The target was a CSD domain-containing protein from Alphaproteobacteria.

Target sequence: MNDRKSGKAVRKKITATVKFFDEAKGFGFVSPEDGSPDAFVHISVLQDTSYTELAEGMRIVCDLADGDRGPQVAAIHEPEDGEVAAPVGQAVEIEGVVVTFVPEHKYGFVAPDGGGKEVFLHIKMLERSEVDMEKFGIDARVRCVVRRGLKGPIADSLELI

Starting antibody Fv, numbered sequentially along each chain: VH: QVQLVQSGAEVKKPGASVKVSCKAFGYTFTDYFIHWVRQAPGQGLEWVGWIQPEAGYTNYAQKFQGRVTMTRDTSISTAYMELSRLRSDDTAVYYCARLRFRPLALDIWGQGTMVTVSS VL: DIQMTQSPSSVSASVGDRVTIACRASESIGNNLNWYQQRPGKAPQLLIYAASNLQSGVPSRFSGSGSGTDFTLTINSLQPEDFATYYCQQAKIMTFTFGGGTKLEIK

Folding the sequences together gives this model.
């Protein structure tokens, strides 16, 4: 299989969900939403981007190139205009309803009562918040502490209400 | 104490293959990418490729694609580079080096392995 | 690929001299530029990373500067052990490329 230069087999602007990224080992995998195989991602694709980390469950837009063991991320695109690359800023408390929960991929979304963008949540945040997982799921009422994340608002903590 | 120790010099004929080893000491082998870099006599440094030892993923420079294979054995903390269909211009010292993150740099180098290809 | 051009290819200098070596990237690499020292018959050693940071154990007479496309390695007050070949290397992408090297020789 050719490297990305020789192959020109780069698939551009593919939306993918971060499966995991281990900063200590400098690599991870993303799951492309087009159904193609998981793609290897190495830490250098973050250089000169506004991404300071890749969290499990994040949605990213990336370019994929063929590799010997399967596809590899060749580039990660910056978010749309107005998005902040790294979570920064003041937290806001909201109440809402869980509308998406994909435990096998360790993420979900909350629809705020007041409208607006859905709030991303990660299973590790649920674990840190000590959420009763027997009661958590789609349609659960929740209160979240929310901050601005790379793809939009992200929950820093969550409790069932 | 952190070091990379490579296998000894090799003399090969054109058309043969060579497999160079690189054993890691003093750190967790699977935590760092290993890069391979070669240097022909009197010449500069030329990047060959990398391997991530835990996942086994690789990336090769275009000029070596189809002739180089990088592997590892995590049970003995050793990386390998195999170069096939050798020709005289493959004569070089082959180095392995560890990639440090944030920022990226090759911070630990093996001593080098001389590979001589001659009729 | 990102091309790295290094100049001069060789320099003759005396102990105590100040030497400057230049490196240019074919496109902006930010501060993702490393310098390596290679003494004759030895493996390269990391000298400077991220354009200006000294690797542990490197004497303060070495310094690096630059960003974007133009970078400089400076050695103040040359010592006998500094006579070696110096390579720059882009670290923006992991398909690493090196400059052609600068051989620093005793005058």
């Amino acid at each position: 299989m050719n490297d990305r230069k020789s192959g020109k087999a780069v698939r551009k602007k593919i939306t993918a969900t971060v499966k995991f990224f281990d900063e200590a080992k400098g690599f991870g995998f993303v799951s492309p939403e087009d159904g193609s195989p998981d793609a290897f991602v190495h830490i250098s694709v973050l250089q000169d981007t506004s991404y300071t980390e890749l969290a499990e469950g994040m949605r990213i837009v990336c370019d994929l190139a063929d590799g010997d063991r399967g596809p590899q991320v060749a580039a990660i695109h910056e978010p749309e205009d107005g998005e902040v690359a790294a979570p920064v800023g003041q937290a806001v408390e909201i109440e809402g309803v869980v509308v998406t929960f994909v435990p096998e991929h360790k993420y979900g979304f909350v629809a705020p009562d007041g409208g607006g963008k859905e709030v991303f949540l990660h299973i590790k945040m649920l674990e840190r918040s000590e959420v009763d997982m027997e009661k958590f799921g789609i349609d659960a009422r929740v209160r979240c502490v929310v901050r601005r994340g790379l793809k939009g608002p992200i929950a820093d903590s969550l409790e069932l209400i | 104490q952190v070091q990379l120790v490579q296998s000894g010099a090799e003399v090969k004929k054109p058309g043969a293959s060579v497999k160079v080893s690189c054993k890691a000491f003093g750190y967790t082998f699977t935590d760092y990418f290993i890069h391979w870099v070669r240097q022909a006599p009197g010449q500069g440094l030329e990047w060959v490729g990398w391997i991530q030892p835990e996942a086994g993923y690789t990336n090769y420079a275009q000029k070596f694609q189809g002739r180089v294979t990088m592997t590892r054995d995590t049970s003995i903390s050793t990386a390998y580079m195999e170069l096939s269909r050798l020709r005289s211009d493959d004569t070089a010292v082959y180095y392995c080096a560890r990639l440090r993150f944030r920022p990226l740099a090759l911070d630990i180098w093996g001593q080098g392995t001389m590979v001589t290809v001659s009729s | 690929d990102i091309q790295m051009t290094q100049s001069p290819s060789s320099v003759s200098a005396s102990v105590g001299d100040r030497v400057t070596i230049a490196c240019r990237a074919s496109e902006s690499i930010g501060n993702n530029l490393n310098w390596y020292q290679q003494r004759p018959g030895k493996a390269p050693q990391l000298l400077i990373y991220a354009a200006s940071n000294l690797q542990s154990g490197v004497p303060s007479r070495f310094s690096g500067s630059g960003s974007g496309t133009d970078f400089t390695l400076t050695i103040n007050s040359l010592q006998p052990e500094d006579f070696a070949t110096y390579y720059c290397q882009q670290a923006k992408i992991m398909t690493f490329t090196f400059g052609g090297g600068t051989k620093l020789e005793i005058k």

All structures and effects on binding described here came from computation, and none was measured in an experiment.

The first mutant, heavy Q52->W + heavy A55->Y + heavy L104->R, was expected to be a weaker binder than the starting design. In CDR-H2, heavy Q52 and A55 had rested against target F27 and F40, while heavy L104 in CDR-H3 had met target S44 and Q47. The mutant could not be placed reliably, so its contacts were unknown. Two large rings may have crowded the target's aromatic surface, but the new charge in CDR-H3 could also have been responsible. The starting design was kept.

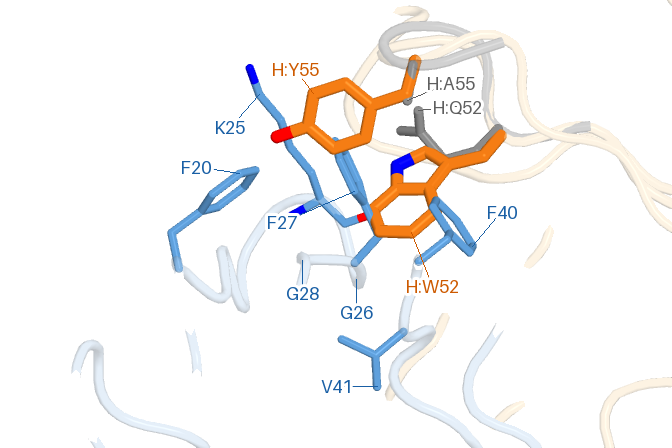
Heavy A55->Y + heavy Q52->W laid onto the earlier design's pose, with old side chains in gray, new ones in orange and target residues, including F27 and F40, in blue. Here and below, any dashes link polar atoms that lie close in one sampled model; the text counts only contacts that most of the models share.

With light I93->G, the modelled interaction got much stronger. The isoleucine, in CDR-L3, had made no consistent contact with the target, and the glycine only grazed target S44 and Q47. Next door, light M94 exchanged its packing against target S44 for a backbone hydrogen bond to it, and heavy F101 gained contact with target A24. The benefit therefore seemed indirect: a beta-branched side chain restricts its backbone, and removing it may have let the loop settle. This became the best design so far.

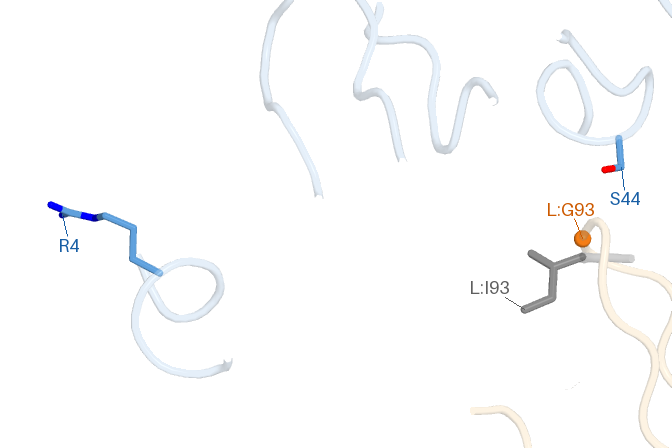
Light I93->G, shown with target R4 and S44.

Heavy T58->V + heavy R102->K + light N32->Y came out ahead of that design in the prediction. Heavy V58 kept the CDR-H2 backbone hydrogen bond to target Q72 and added packing against target R69. Heavy K102 in CDR-H3 preserved the salt bridge to target E23 and also lay against that residue. In CDR-L1, light N32 had only brushed target Q47 and D48, whereas the tyrosine packed against Q47, plausibly because a ring offers a broad surface to a glutamine. The three contributions could not be separated here, and all three mutations were carried forward.

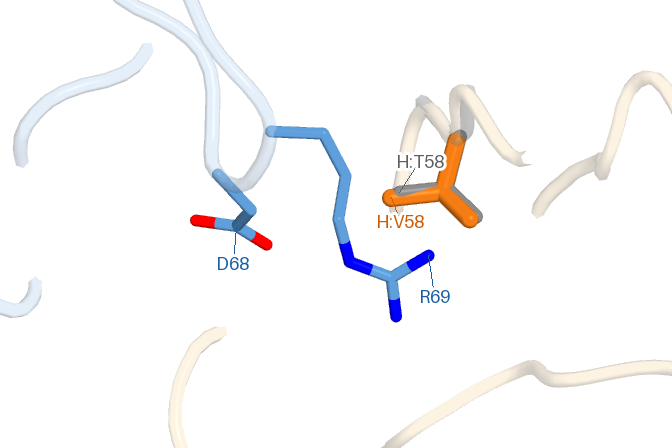
Heavy T58->V beside target D68 and R69.

Heavy D31->E + heavy G56->P + light A91->S was predicted to be tolerated, with no clear gain. The longer heavy E31 in CDR-H1 leaned on target K25, which the aspartate had scarcely reached. Heavy P56 lost the glycine's backbone hydrogen bond to target R69, while light S91 retained the one to target Q47. Elsewhere, hydrogen bonds formed to target D68 and G70, but CDR-H2 gave up some packing on target F29 and F40. Gains and losses may have cancelled, and the mutations were not kept.

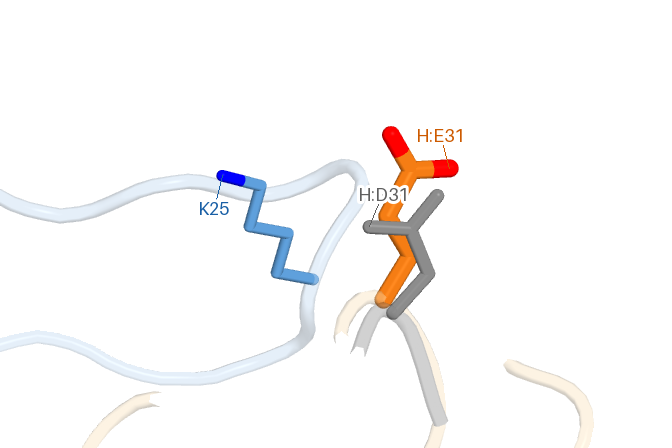
Heavy D31->E next to target K25.

The reversion heavy V58->T came out level with the best design so far in the prediction. Threonine kept the backbone hydrogen bond to target Q72 but lost the packing on target R69, and the like charges of heavy R72 and target R69 were close again. These differences apparently mattered little, which suggested that the earlier gain owed more to heavy K102, light Y32 or both. Heavy V58 stayed.

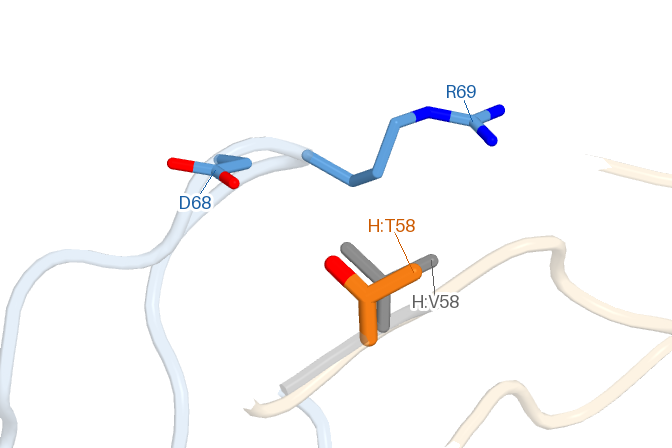
Heavy V58->T beside target D68 and R69.

Heavy F33->H + heavy Q52->Y + light Y32->H was far less likely to bind, by the model. Heavy F33 in CDR-H1 had covered target G26, F40 and H42, heavy Q52 had touched target F27 and F40, and light Y32 had lain against target Q47. No dependable arrangement of the complex emerged. The smaller, more polar histidines may have been poor replacements for the two rings, and this was another setback involving an aromatic residue at heavy 52, although no single cause was isolated. The mutant was dropped.

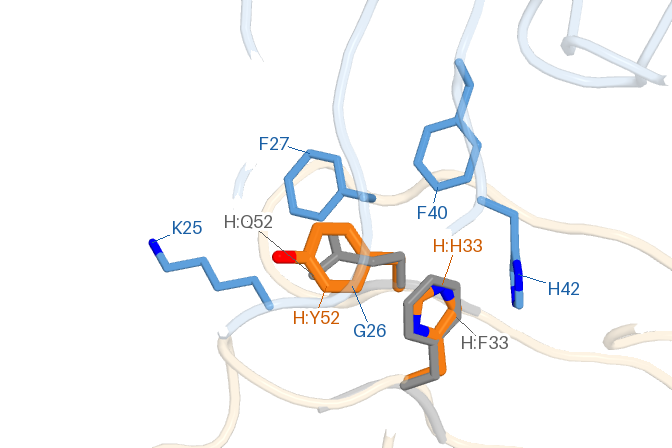
Heavy F33->H + heavy Q52->Y superimposed on the earlier design's pose, with target G26, F27, F40 and H42.

Heavy A55->V + heavy F101->V was predicted to be advantageous. Heavy V55 met target F27, F29 and F40, as the alanine had, but brought more nonpolar surface to those rings. In CDR-H3, heavy V101 kept the contacts with target G26 and I43 and released target A24 and K25. Meanwhile heavy D31 formed a salt bridge with target K25, heavy F33 reached target F27, and heavy L104 reached target I43. Filling space at one site and freeing it at another may have improved the overall seating. Both valines entered the best design so far.

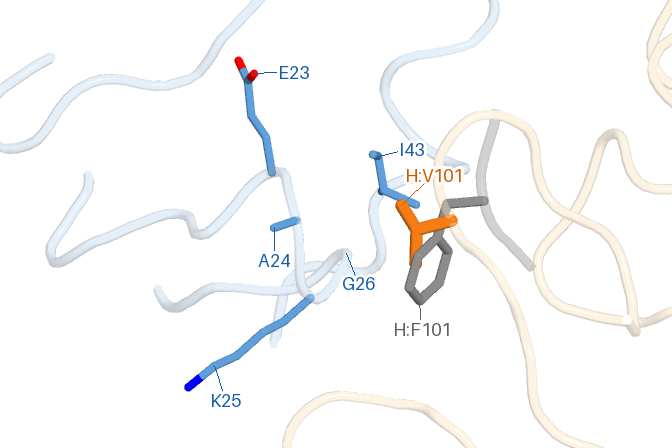
Heavy F101->V among target A24, K25, G26 and I43.

The modelled interaction got much weaker with heavy F33->W + heavy V101->N + light A91->Y. Heavy W33 retained the phenylalanine's partners and added a hydrogen bond to the backbone of target K25. Heavy N101 left target G26 and I43 for A24 and K25, bonding to the A24 backbone, and light Y91 added packing on target Q47. However, heavy Q52, E54 and V55 lost contact with target F40, F27 and F29, respectively. The new polar contacts probably could not repay a looser fit on the aromatic patch. None of these mutations was retained.

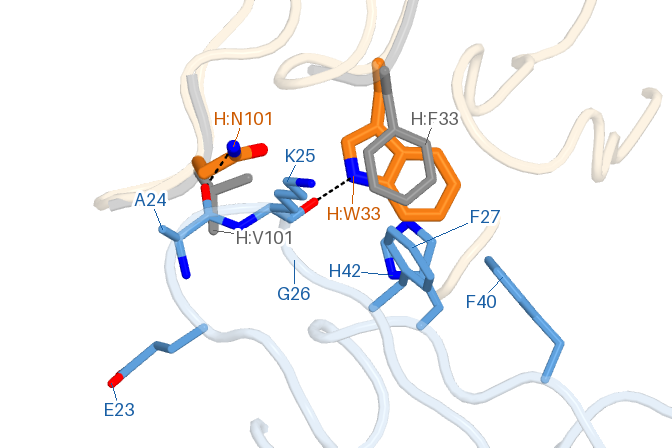
Heavy F33->W + heavy V101->N with target A24, K25, G26, F27, F40 and H42.

Heavy K102->S left the modelled interaction about as strong as before. The lysine's salt bridge and packing with target E23 disappeared, and serine found no lasting partner. Nearby, heavy V101 gained target A24 and K25, while it and heavy L104 lost target I43. The salt bridge thus appeared dispensable, as is common where water competes for the charges. This pointed toward light Y32 as a source of the earlier gain, without proving it. The best design so far kept heavy K102.

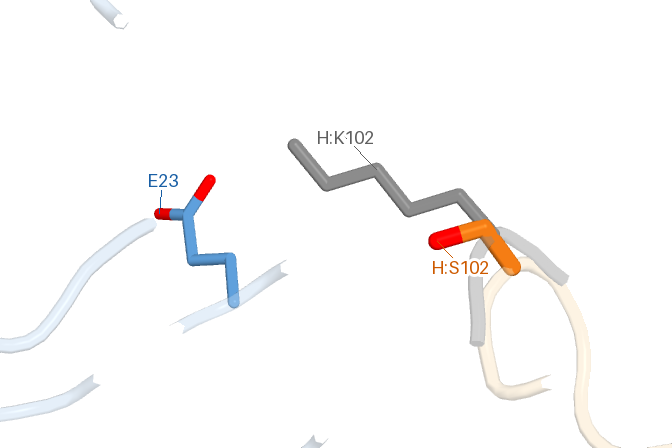
Heavy K102->S near target E23.

Heavy Y57->F + light M94->F was about as likely to bind as the best design so far, by the model. Without the hydroxyl, heavy F57 lost the hydrogen bond to the backbone of target R69, yet its ring still lay against target F29, F40, R69, G70 and Q72. Light F94 preserved the methionine's contact with target H42 and the backbone bond to target S44, and added target V45. Heavy N59 gained a hydrogen bond to target Q72. The hydroxyl seemed either minor or compensated for, and the pair was not adopted.

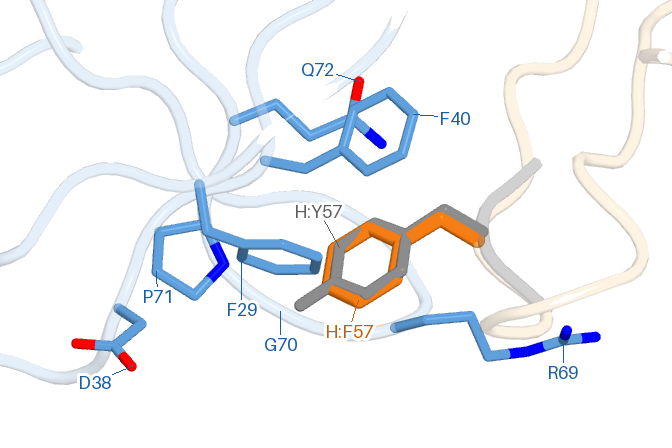
Heavy Y57->F with target F29, F40, R69, G70 and Q72.

Heavy Y57->G + heavy V101->F came out behind in the prediction. Glycine reduced the tyrosine's broad footprint to a glancing contact with target F40. Heavy F101 again spread over target A24 and K25, and two contacts that had arrived with the valines vanished: the salt bridge from heavy D31 to target K25 and the packing of heavy L104 on target I43. Either the missing side chain at heavy 57 or the restored bulk at heavy 101 could have explained the decline. The best design so far was unchanged.

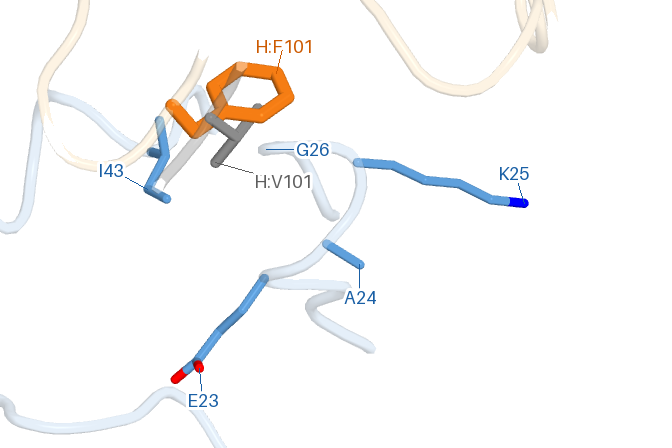
Heavy V101->F among target A24, K25, G26 and I43.

Heavy V55->T + heavy Y57->T was predicted to be tolerated, though not advantageous. Heavy T55, close to valine in shape, held on to target F27 and F29 but lost F40. Heavy T57 packed only against target F40, giving up the tyrosine's other contacts. A ring at heavy 57 was therefore not essential in this setting, perhaps because the two threonines together still covered all three target phenylalanines. Neither mutation was carried forward.

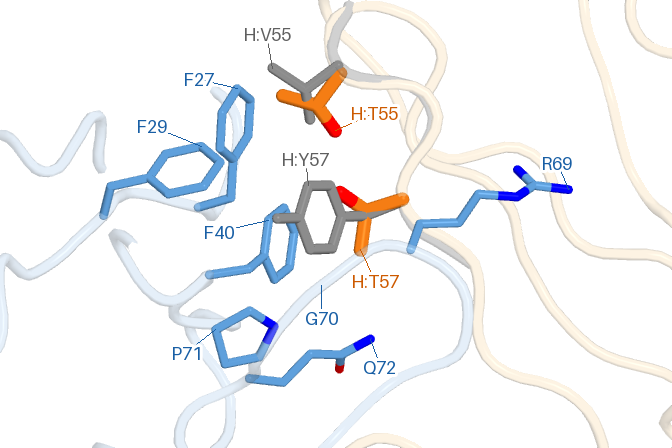
Heavy Y57->T + heavy V55->T with target F27, F29, F40 and R69.

Light Y32->W was expected to be neither a stronger nor a weaker binder. Tryptophan lay against target Q47 just as tyrosine had. A backbone hydrogen bond to that glutamine passed from light K92 to light G93, and heavy L104 lost target I43. Either ring seemed sufficient, since the larger one found no additional partner. The tyrosine remained.

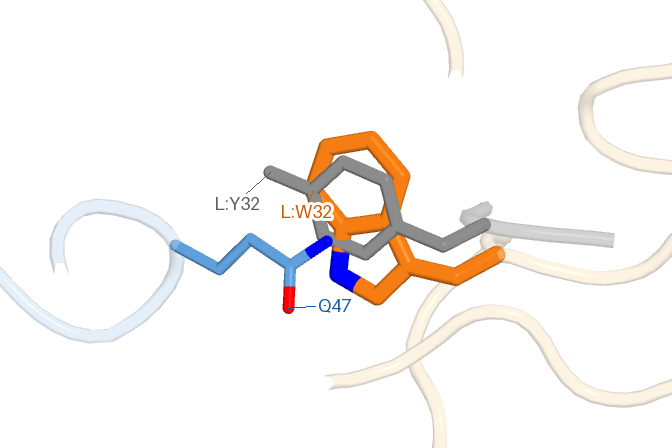
Light Y32->W beside target Q47.

Heavy F33->Y + heavy G56->A + light G93->Q came out roughly even in the prediction. Heavy Y33 kept target G26, F40 and H42, lost F27, and formed a hydrogen bond to the G26 backbone. Heavy A56 preserved the backbone bond to target R69, although neighbouring CDR-H2 residues lost some packing. Light Q93 only skimmed target S44. Its acceptance suggested that the large gain at light 93 had come from removing isoleucine more than from any special need for glycine. The mutant was set aside.

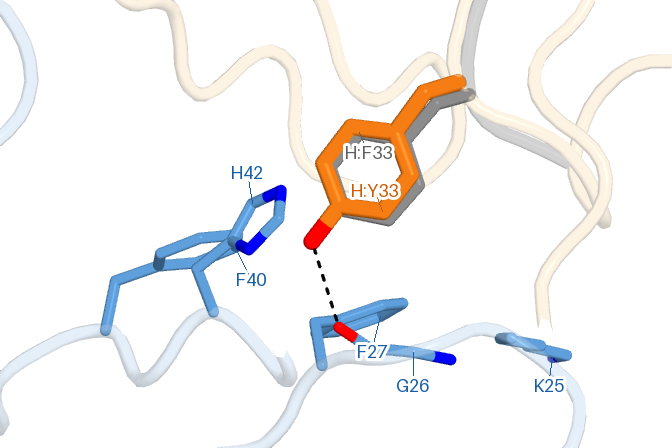
Heavy F33->Y with target G26, F27, F40 and H42.

Heavy F33->Q + heavy W50->M + heavy E54->M was predicted to be severely damaging. Heavy F33 and the CDR-H2 residue W50 had both pressed against target F40 and H42, and heavy E54 had paired with target K25 while touching target F27. The mutant's position on the target was too uncertain for contacts to be assigned. Replacing two rings and a charge with flexible, neutral side chains probably undid the centre of the interface, though the share of each was unknown. These mutations were discarded.

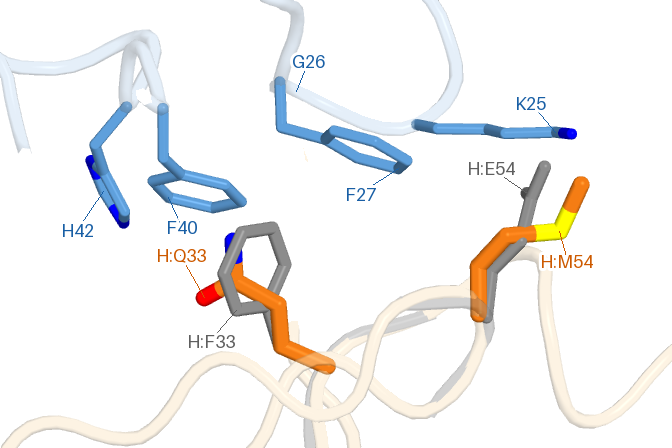
Heavy F33->Q + heavy E54->M overlaid on the earlier design's pose, with target K25, F27, F40 and H42.

The best design overall carried heavy A55->V + heavy T58->V + heavy F101->V + heavy R102->K + light N32->Y + light I93->G. It was expected to be a much stronger binder than the starting design, and its interface was modelled with confidence.

Its sequence: VH: QVQLVQSGAEVKKPGASVKVSCKAFGYTFTDYFIHWVRQAPGQGLEWVGWIQPEVGYVNYAQKFQGRVTMTRDTSISTAYMELSRLRSDDTAVYYCARLRVKPLALDIWGQGTMVTVSS VL: DIQMTQSPSSVSASVGDRVTIACRASESIGNYLNWYQQRPGKAPQLLIYAASNLQSGVPSRFSGSGSGTDFTLTINSLQPEDFATYYCQQAKGMTFTFGGGTKLEIK

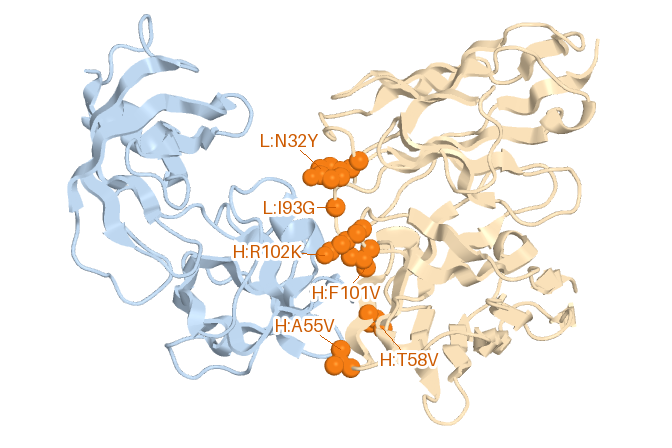
The whole final complex, with the target in pale blue, the binder in pale orange and the side chains that differ from the start as orange spheres.

Taken together, the predictions favored a binder that covered target F27, F29, F40 and H42 with closely fitting, largely nonpolar side chains. Heavy F33 and W50 supplied rings, with tyrosine also accepted at 33. Beside them sat heavy Q52, a compact valine or threonine at heavy 55, and tyrosine, phenylalanine or threonine at heavy 57. Around this centre, the favored design placed a small hydrophobic residue at heavy 101 against target G26 and I43, and acidic residues at heavy 31 and 54 beside target K25. In the light chain, the predictions favored a ring at 32 against target Q47, methionine or phenylalanine at 94 against target H42, and glycine at 93, where glutamine was also tolerated, with the CDR-L3 backbone bonding to target S44 and Q47. Valine and threonine served equally at heavy 58, and the charge at heavy 102 was optional.

The clearest single thing to avoid was isoleucine at light 93. The other warnings came only from combined mutations: large rings at heavy 52, heavy 55 or light 91; histidine, glutamine or tryptophan at heavy 33; methionines at heavy 50 and 54; glycine at heavy 57; phenylalanine or asparagine at heavy 101; and arginine at heavy 104. Extra hydrogen bonds brought no predicted advantage when they came at the cost of packing on the target's aromatic patch.